Fitting a nanobody to the strand edge of an SH3b domain

A binder that settles along an exposed β-strand has to satisfy backbone hydrogen bonds while fitting the side chains on either side. On this target, an SH3b domain-containing protein from Burkholderiales, those side chains mixed hydrophobic patches with acidic and basic groups.

The target sequence: MRIRPILSTLVFLGLSSLSHVSHALEFRSVGATPIIMYDAPSARGMKVYIAAPGMPVEIILTSGAWCRVRDMQGDLSWVEAKDLVSRRNLIVKTSTARVRQAAEESSNMVFSADKFVLLEMIEPVAGAWVKVKHRDGQTGYVRTSDVWGL

The starting nanobody: QVQLQESGGGLVMTGGSLRLSCAVSGRTDDNYAIAWFRQAPGKEREFVSGMWWDTGATYSADSVKDRFTISRDKTKNTVYLQMNSLKPEDTAVYYCAAGLKVSGRIKFSVLGYDYWGQGTQVTVSS

Predicted complex (target, then binder):
Amino acid sequence: MRIRPILSTLVFLGLSSLSHVSHALEFRSVGATPIIMYDAPSARGMKVYIAAPGMPVEIILTSGAWCRVRDMQGDLSWVEAKDLVSRRNLIVKTSTARVRQAAEESSNMVFSADKFVLLEMIEPVAGAWVKVKHRDGQTGYVRTSDVWGL
Amino acid sequence: QVQLQESGGGLVMTGGSLRLSCAVSGRTDDNYAIAWFRQAPGKEREFVSGMWWDTGATYSADSVKDRFTISRDKTKNTVYLQMNSLKPEDTAVYYCAAGLKVSGRIKFSVLGYDYWGQGTQVTVSS
Repeated sequence: MRIRPILSTLVFLGLSSLSHVSHALEFRSVGATPIIMYDAPSARGMKVYIAAPGMPVEIILTSGAWCRVRDMQGDLSWVEAKDLVSRRNLIVKTSTARVRQAAEESSNMVFSADKFVLLEMIEPVAGAWVKVKHRDGQTGYVRTSDVWGL
Repeated sequence: QVQLQESGGGLVMTGGSLRLSCAVSGRTDDNYAIAWFRQAPGKEREFVSGMWWDTGATYSADSVKDRFTISRDKTKNTVYLQMNSLKPEDTAVYYCAAGLKVSGRIKFSVLGYDYWGQGTQVTVSS
């Protein structure tokens, strides 16, 4: 009966150790204001890009107050961790993405989105489809193969 | 072919204001960034302020962000730089530049911009 607390502690510590391994794909988005992307984990580093509000990034690793991130172009850079939010956005990676009324190819198109358009992910992925919202308020289903950030 | 034409430069006293304009023509879609750069005598061209055309989101360099505002008029295809509380160190040639096919980010470096205007002189006297 005194063994339960020890086993729970060991399991918890094991899970914490696994969560520090940066092998799993992890996405965040830039918050409500534009941010600087640096070549080093320092505000004195070279400023390389300005990331738009809502831009999705892949977290490669976190080091103190800084995250190394990958963007849609495959470039690596550093951003301050405080500037990233857990809201999931996607970016169109094909020349045009057809956003449909239902999660099936035969359903009517609601709108189309050109390459680089940001779409908010508003439901978990459902097979080959994901429900998204454009900033103009339109919603629908896009194929996961047409977007980056999953 | 994208073409950019700056206007609105001139001589102004310290503490004064100017509004620069950048007329944009020849673009085919909204997937571009417009940025203002400036070059003071004997210095490298530096980023001042930039905009994602499609969303209207903006960013200004820390040295000017409280004094300069970038904006646009989509019906005129024109970008503006409102410069307030001007200082002698703002004296420079101001350039409008465009980079095409942005992916949610814009560059600080001049190398990220394919098209440039001829520049407009701003001189801030003491």

Residues are numbered sequentially along each chain, without an antibody numbering scheme. All structures and binding outcomes here were predicted by computer, and none was measured.

At the start, the nanobody's CDR3 residues G104, I106 and F108 made backbone hydrogen bonds with the target's A52, I50 and V48, respectively. The binder's R105 formed salt bridges with target D71 and D75, while its F47, W52 and Y59 gathered around target I50. Each candidate was made from, and compared with, the best design so far, called the template.

The first candidate, S103V, was predicted to bind more weakly. Valine touched the target's Q73 and F116 just as serine had, but the binder's F108 lost its backbone bond to target V48. A branched side chain may have nudged the loop out of alignment.

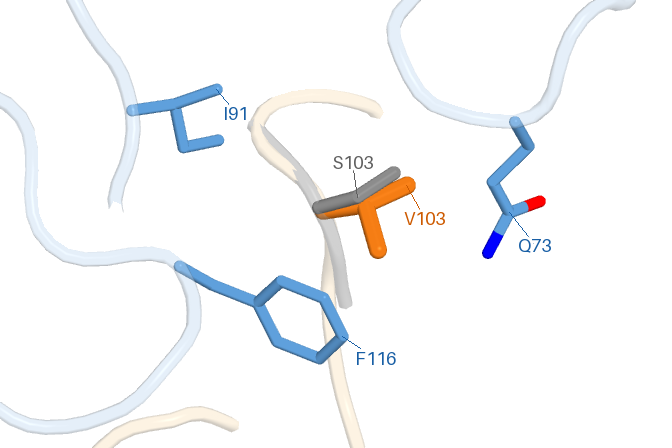
S103V beside target Q73, I91 and F116, with the old side chain in gray, the new one in orange and target residues in blue. These views use one predicted model apiece and draw its polar contacts as dashes; the text follows the consensus of the predictions, so the two can differ.

Combining T55N, R105N and F108M had a strongly negative predicted effect. Methionine kept the backbone bond at 108, and the binder's N55 drew away from target R135. Neutral N105 hydrogen-bonded to the backbone of target A52 but gave up both salt bridges, a plausible cost, though the mutations were not separated.

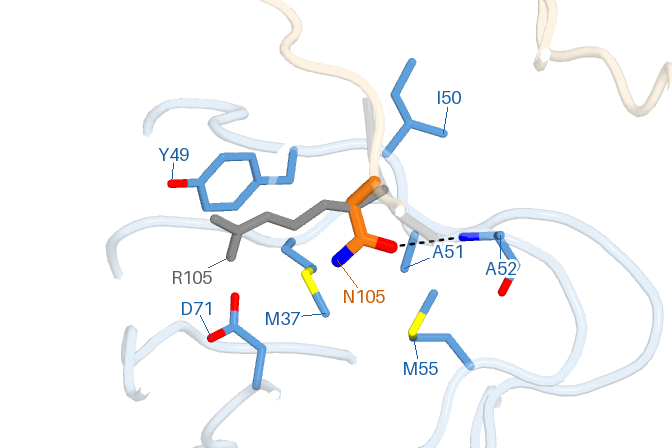
R105N with target M37, Y49, I50, A51, A52, M55 and D71.

N31I, Y59K and V102W together were computed to be highly unfavorable. In CDR1, isoleucine lost asparagine's hydrogen bond to the backbone of target K115, while in CDR3 tryptophan reached target Q73. Lysine kept tyrosine's contacts with target P34, I36 and I50, but put a charge on a nonpolar patch.

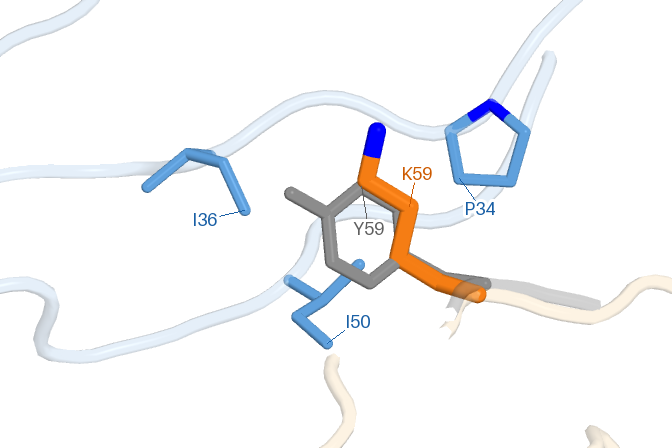
Y59K against target P34, I36 and I50.

For T55E, in CDR2, the prediction was weaker binding. Threonine had rested against the target's R135, whereas glutamate only grazed it. An opposite charge nearby did not guarantee a salt bridge.

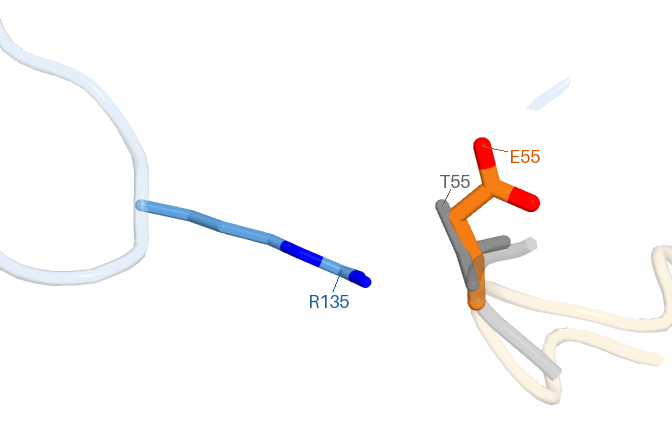
T55E near target R135.

I106R was predicted to bind far more weakly. Isoleucine had both leaned on target I50 and paired with its backbone. With arginine the complex could not be modelled reliably, so the cause is uncertain, though a charge would be awkward in this hydrophobic spot.

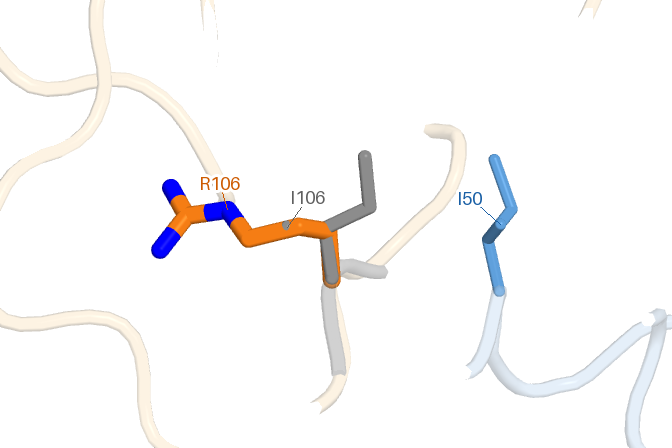
I106R and target I50.

The predicted effect of S103H was negative. Histidine kept serine's contacts with target Q73 and F116 and added a hydrogen bond to Q73, so the contacts alone did not explain the result.

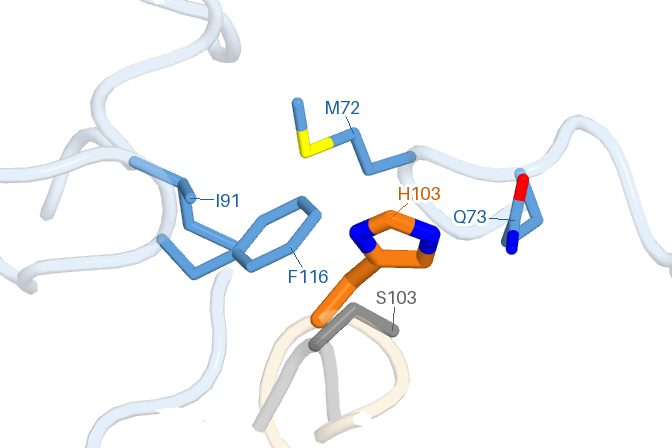
S103H among target M72, Q73, I91 and F116.

K107R was computed to be favorable. Lysine had simply lain against target Y49, while arginine also hydrogen-bonded to it, probably helped by the reach and extra donors of its guanidinium group. The binder's N31 lost its bond to target K115, but this candidate became the template.

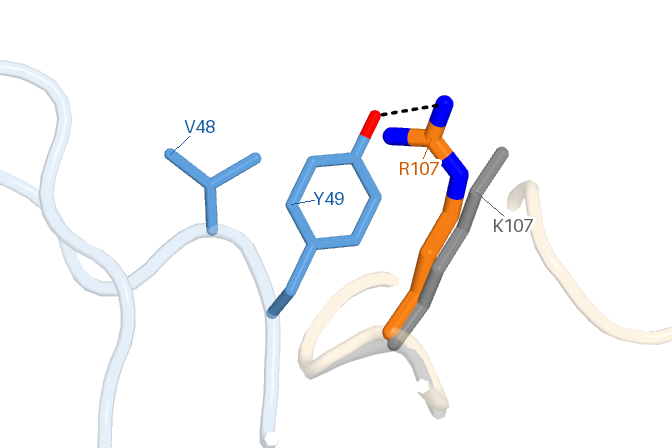
K107R beside target V48 and Y49.

A candidate with Y59H, K101L and R105H was predicted to bind more weakly than the new template. The binder's H59 lost touch with target P34, and its L101 settled onto target F116. H105 hydrogen-bonded to target D71, but a shorter, mostly neutral side chain did not reproduce arginine's two salt bridges.

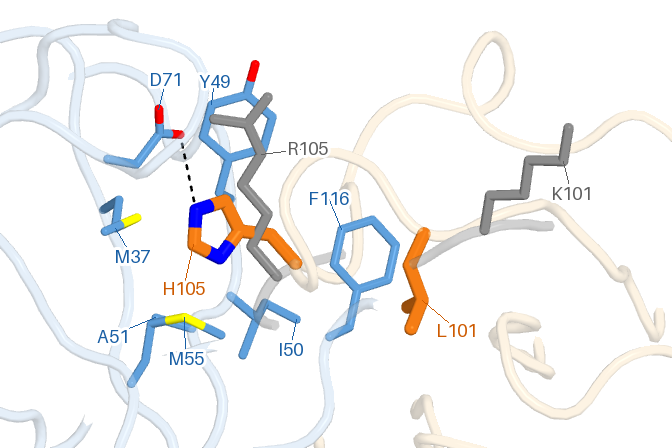
R105H and K101L with target M37, Y49, I50, A51, M55, D71 and F116.

Y59W, R105H and F108Y were jointly computed to be very unfavorable. Tryptophan covered the same target residues as tyrosine, but Y108 lost contact with target Y49, and H105 again lacked the salt bridges. Another salt bridge, from the binder's framework D62 to target K47, also disappeared.

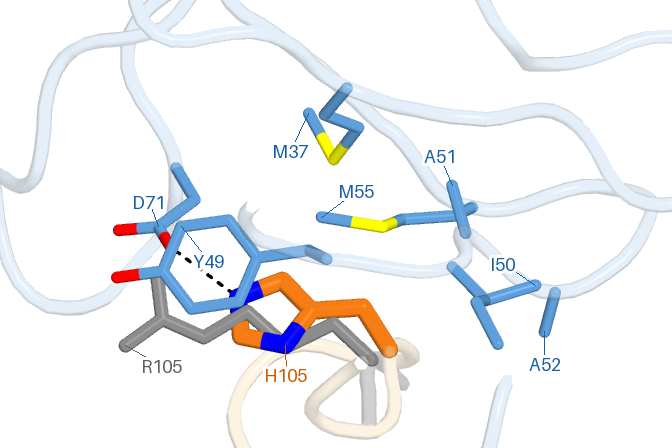
R105H with target M37, Y49, I50, A51, A52, M55 and D71.

With D54Y, K101W and I106W, predicted binding was much weaker. The new rings all found partners on the target: Y54 met V117, H134 and R135, W101 met F116, and W106 met I50 and A52. However, the binder's W52 came away from target P34, I50 and A51, suggesting that the added bulk displaced existing packing.

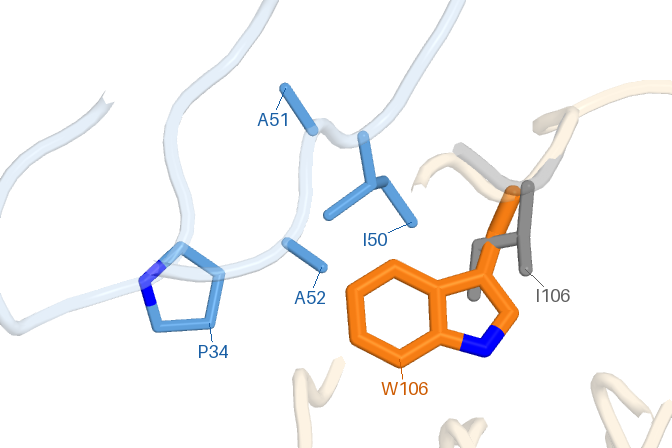
I106W beside target P34, I50, A51 and A52.

K101R left predicted binding essentially unchanged, and the template stayed. Both side chains merely brushed target F116, so the swap had little to act on.

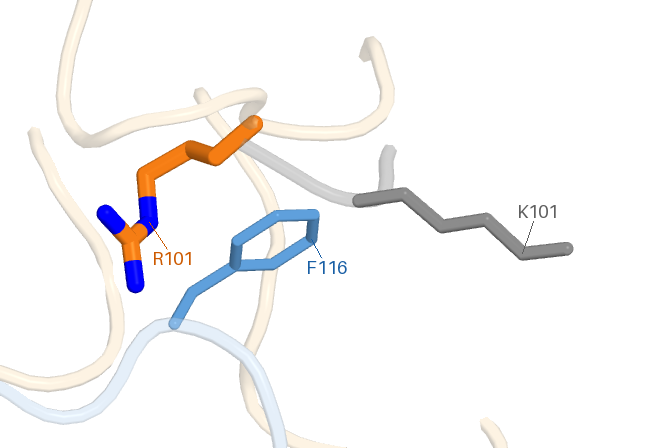
K101R near target F116.

The predicted effect of T58S, G104A and F108V was positive. Position 58 remained marginal, near target P34. Alanine kept glycine's backbone bond to target A52 and added packing against target M55. Valine gave up phenylalanine's contacts with target I36 and Y49 but nestled against V48, keeping the backbone bond to it. A closer fit along the strand may explain the gain, though no single mutation could be credited. All three passed into the template.

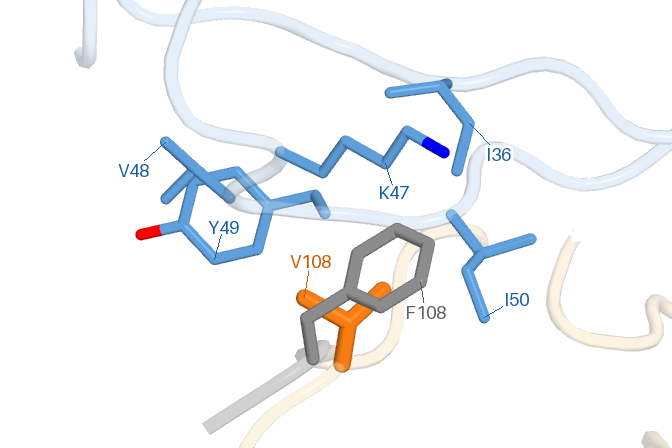
F108V with target I36, K47, V48, Y49 and I50.

V108D was computed to be strongly unfavorable. Valine had touched target K47, V48 and I50, but aspartate made no lasting contact, and the nanobody adopted a different pose. Even with a lysine nearby, a carboxylate seemed ill suited to this largely nonpolar spot.

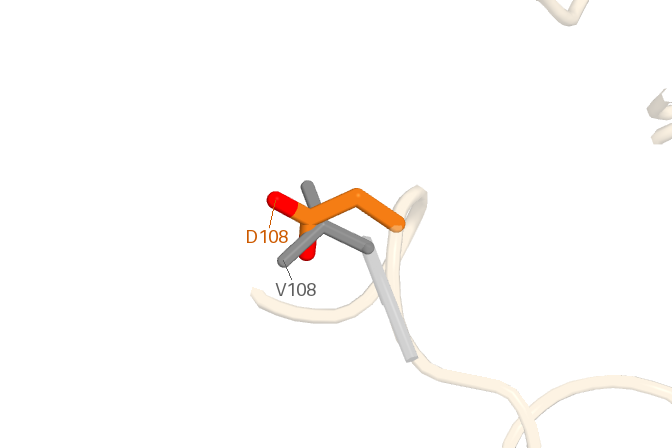
V108D with the old binder laid onto the new pose, and no target residue close enough to be drawn.

The candidate carrying K101A, V102T and V108I was predicted to bind much more weakly. The binder's A101 remained peripheral, T102 moved onto target F116, and I108 added target Y49 to valine's contacts. The binder's R105 packed less against target D71, but little else accounted for so large a drop.

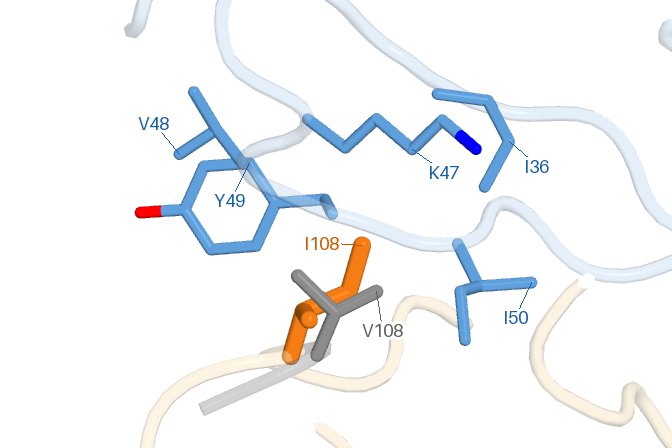
V108I with target I36, K47, V48, Y49 and I50.

V102T, S103A and D114S had a negative predicted effect. Threonine again met target F116, and the binder's position 114 had no stable contact either way. Alanine lost the hydrogen bond that serine made to target Q73 in this template and only skimmed its neighbors, which may have contributed.

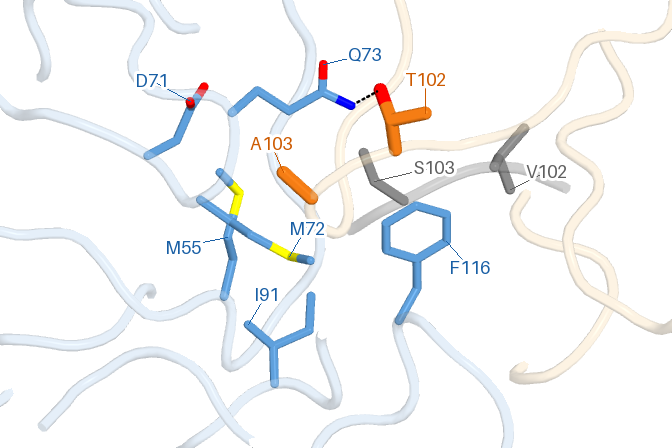
S103A and V102T with target M55, D71, M72, Q73, I91 and F116.

S103Y was computed to be unfavorable. Tyrosine touched target Q73, I91 and F116 but lost serine's hydrogen bond. Taken with valine and histidine, it suggested that this position had little use for a larger side chain.

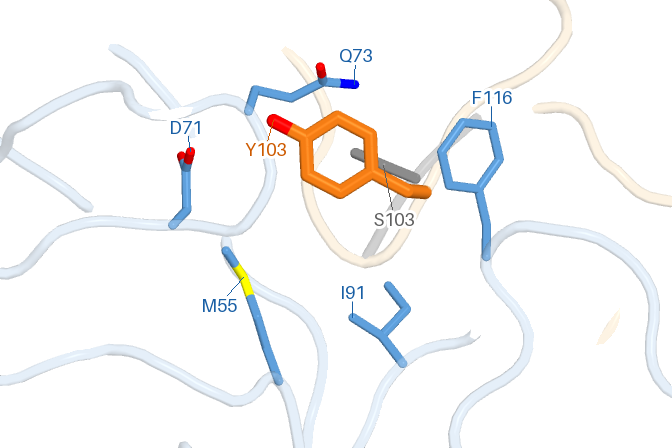
S103Y among target M55, D71, Q73, I91 and F116.

Weaker binding was predicted for V102T, S103A and V108I together. This time threonine hardly reached target F116. Isoleucine gained target Y49, while alanine touched target Q73 without the hydrogen bond, and the binder's R105 again packed less against target D71.

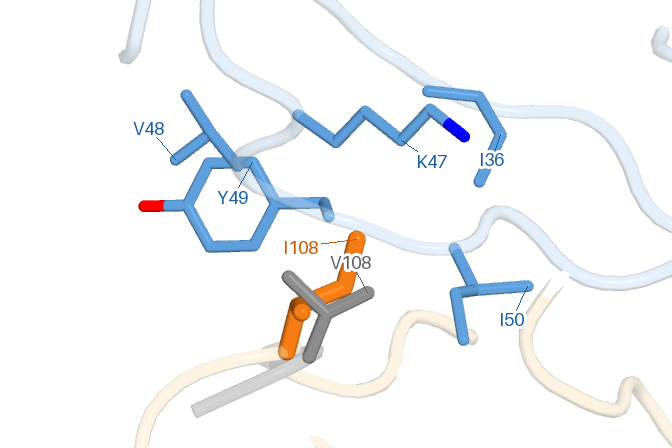
V108I and the surrounding target residues I36, K47, V48, Y49 and I50.

The combination of S58T, R107K and V108I was computed to be unfavorable. Position 58 stayed at the fringe, and isoleucine once more reached target Y49. Lysine lost arginine's hydrogen bond to that tyrosine, consistent with the earlier gain from K107R alone.

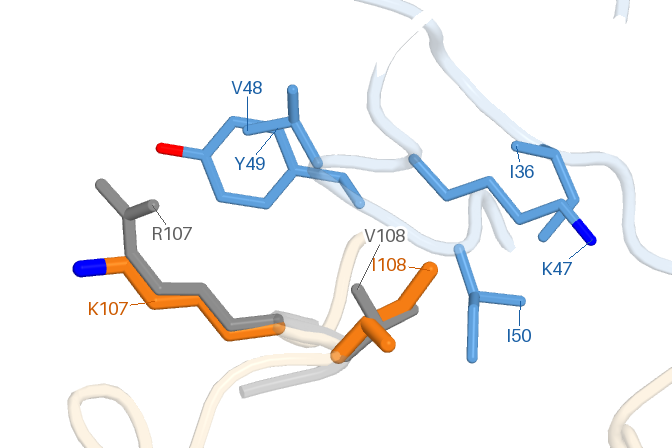
V108I and R107K with target I36, K47, V48, Y49 and I50.

The best design overall was therefore the candidate carrying T58S, G104A, K107R and F108V. It had a confidently modelled interface and was predicted to bind far more tightly than the starting nanobody.

Its sequence: QVQLQESGGGLVMTGGSLRLSCAVSGRTDDNYAIAWFRQAPGKEREFVSGMWWDTGASYSADSVKDRFTISRDKTKNTVYLQMNSLKPEDTAVYYCAAGLKVSARIRVSVLGYDYWGQGTQVTVSS

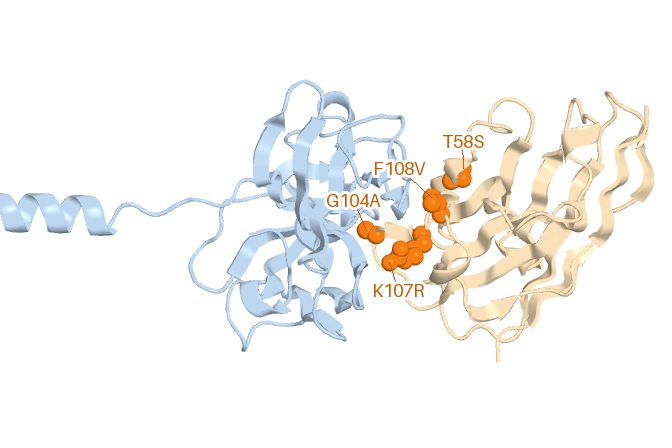
The final complex, with the target in pale blue, the binder in pale orange and side chains that differ from the start as orange spheres.

For this target, the predictions favored a CDR3 whose positions 104, 106 and 108 paired with the backbone of target A52, I50 and V48. Compact nonpolar side chains suited them: alanine against target M55, isoleucine against I50 and valine against V48, although the alanine and valine were only introduced together. Arginine was preferred at 107, bonding to target Y49, and every candidate that removed the binder's R105 from target D71 and D75 fared worse, always alongside other mutations. Small, polar serine did best at 103, beside target Q73. The binder's aromatic F47, W52 and Y59 covered target I50, while its D54 and D62 paired with target R135 and K47.

The predictions argued against charge at binder positions 106 and 108, larger side chains at 103 and glutamate at 55. Extra contacts often came with weaker predicted binding, so the favored approach was to preserve the strand pairing and its packing, and to add only what fitted around them.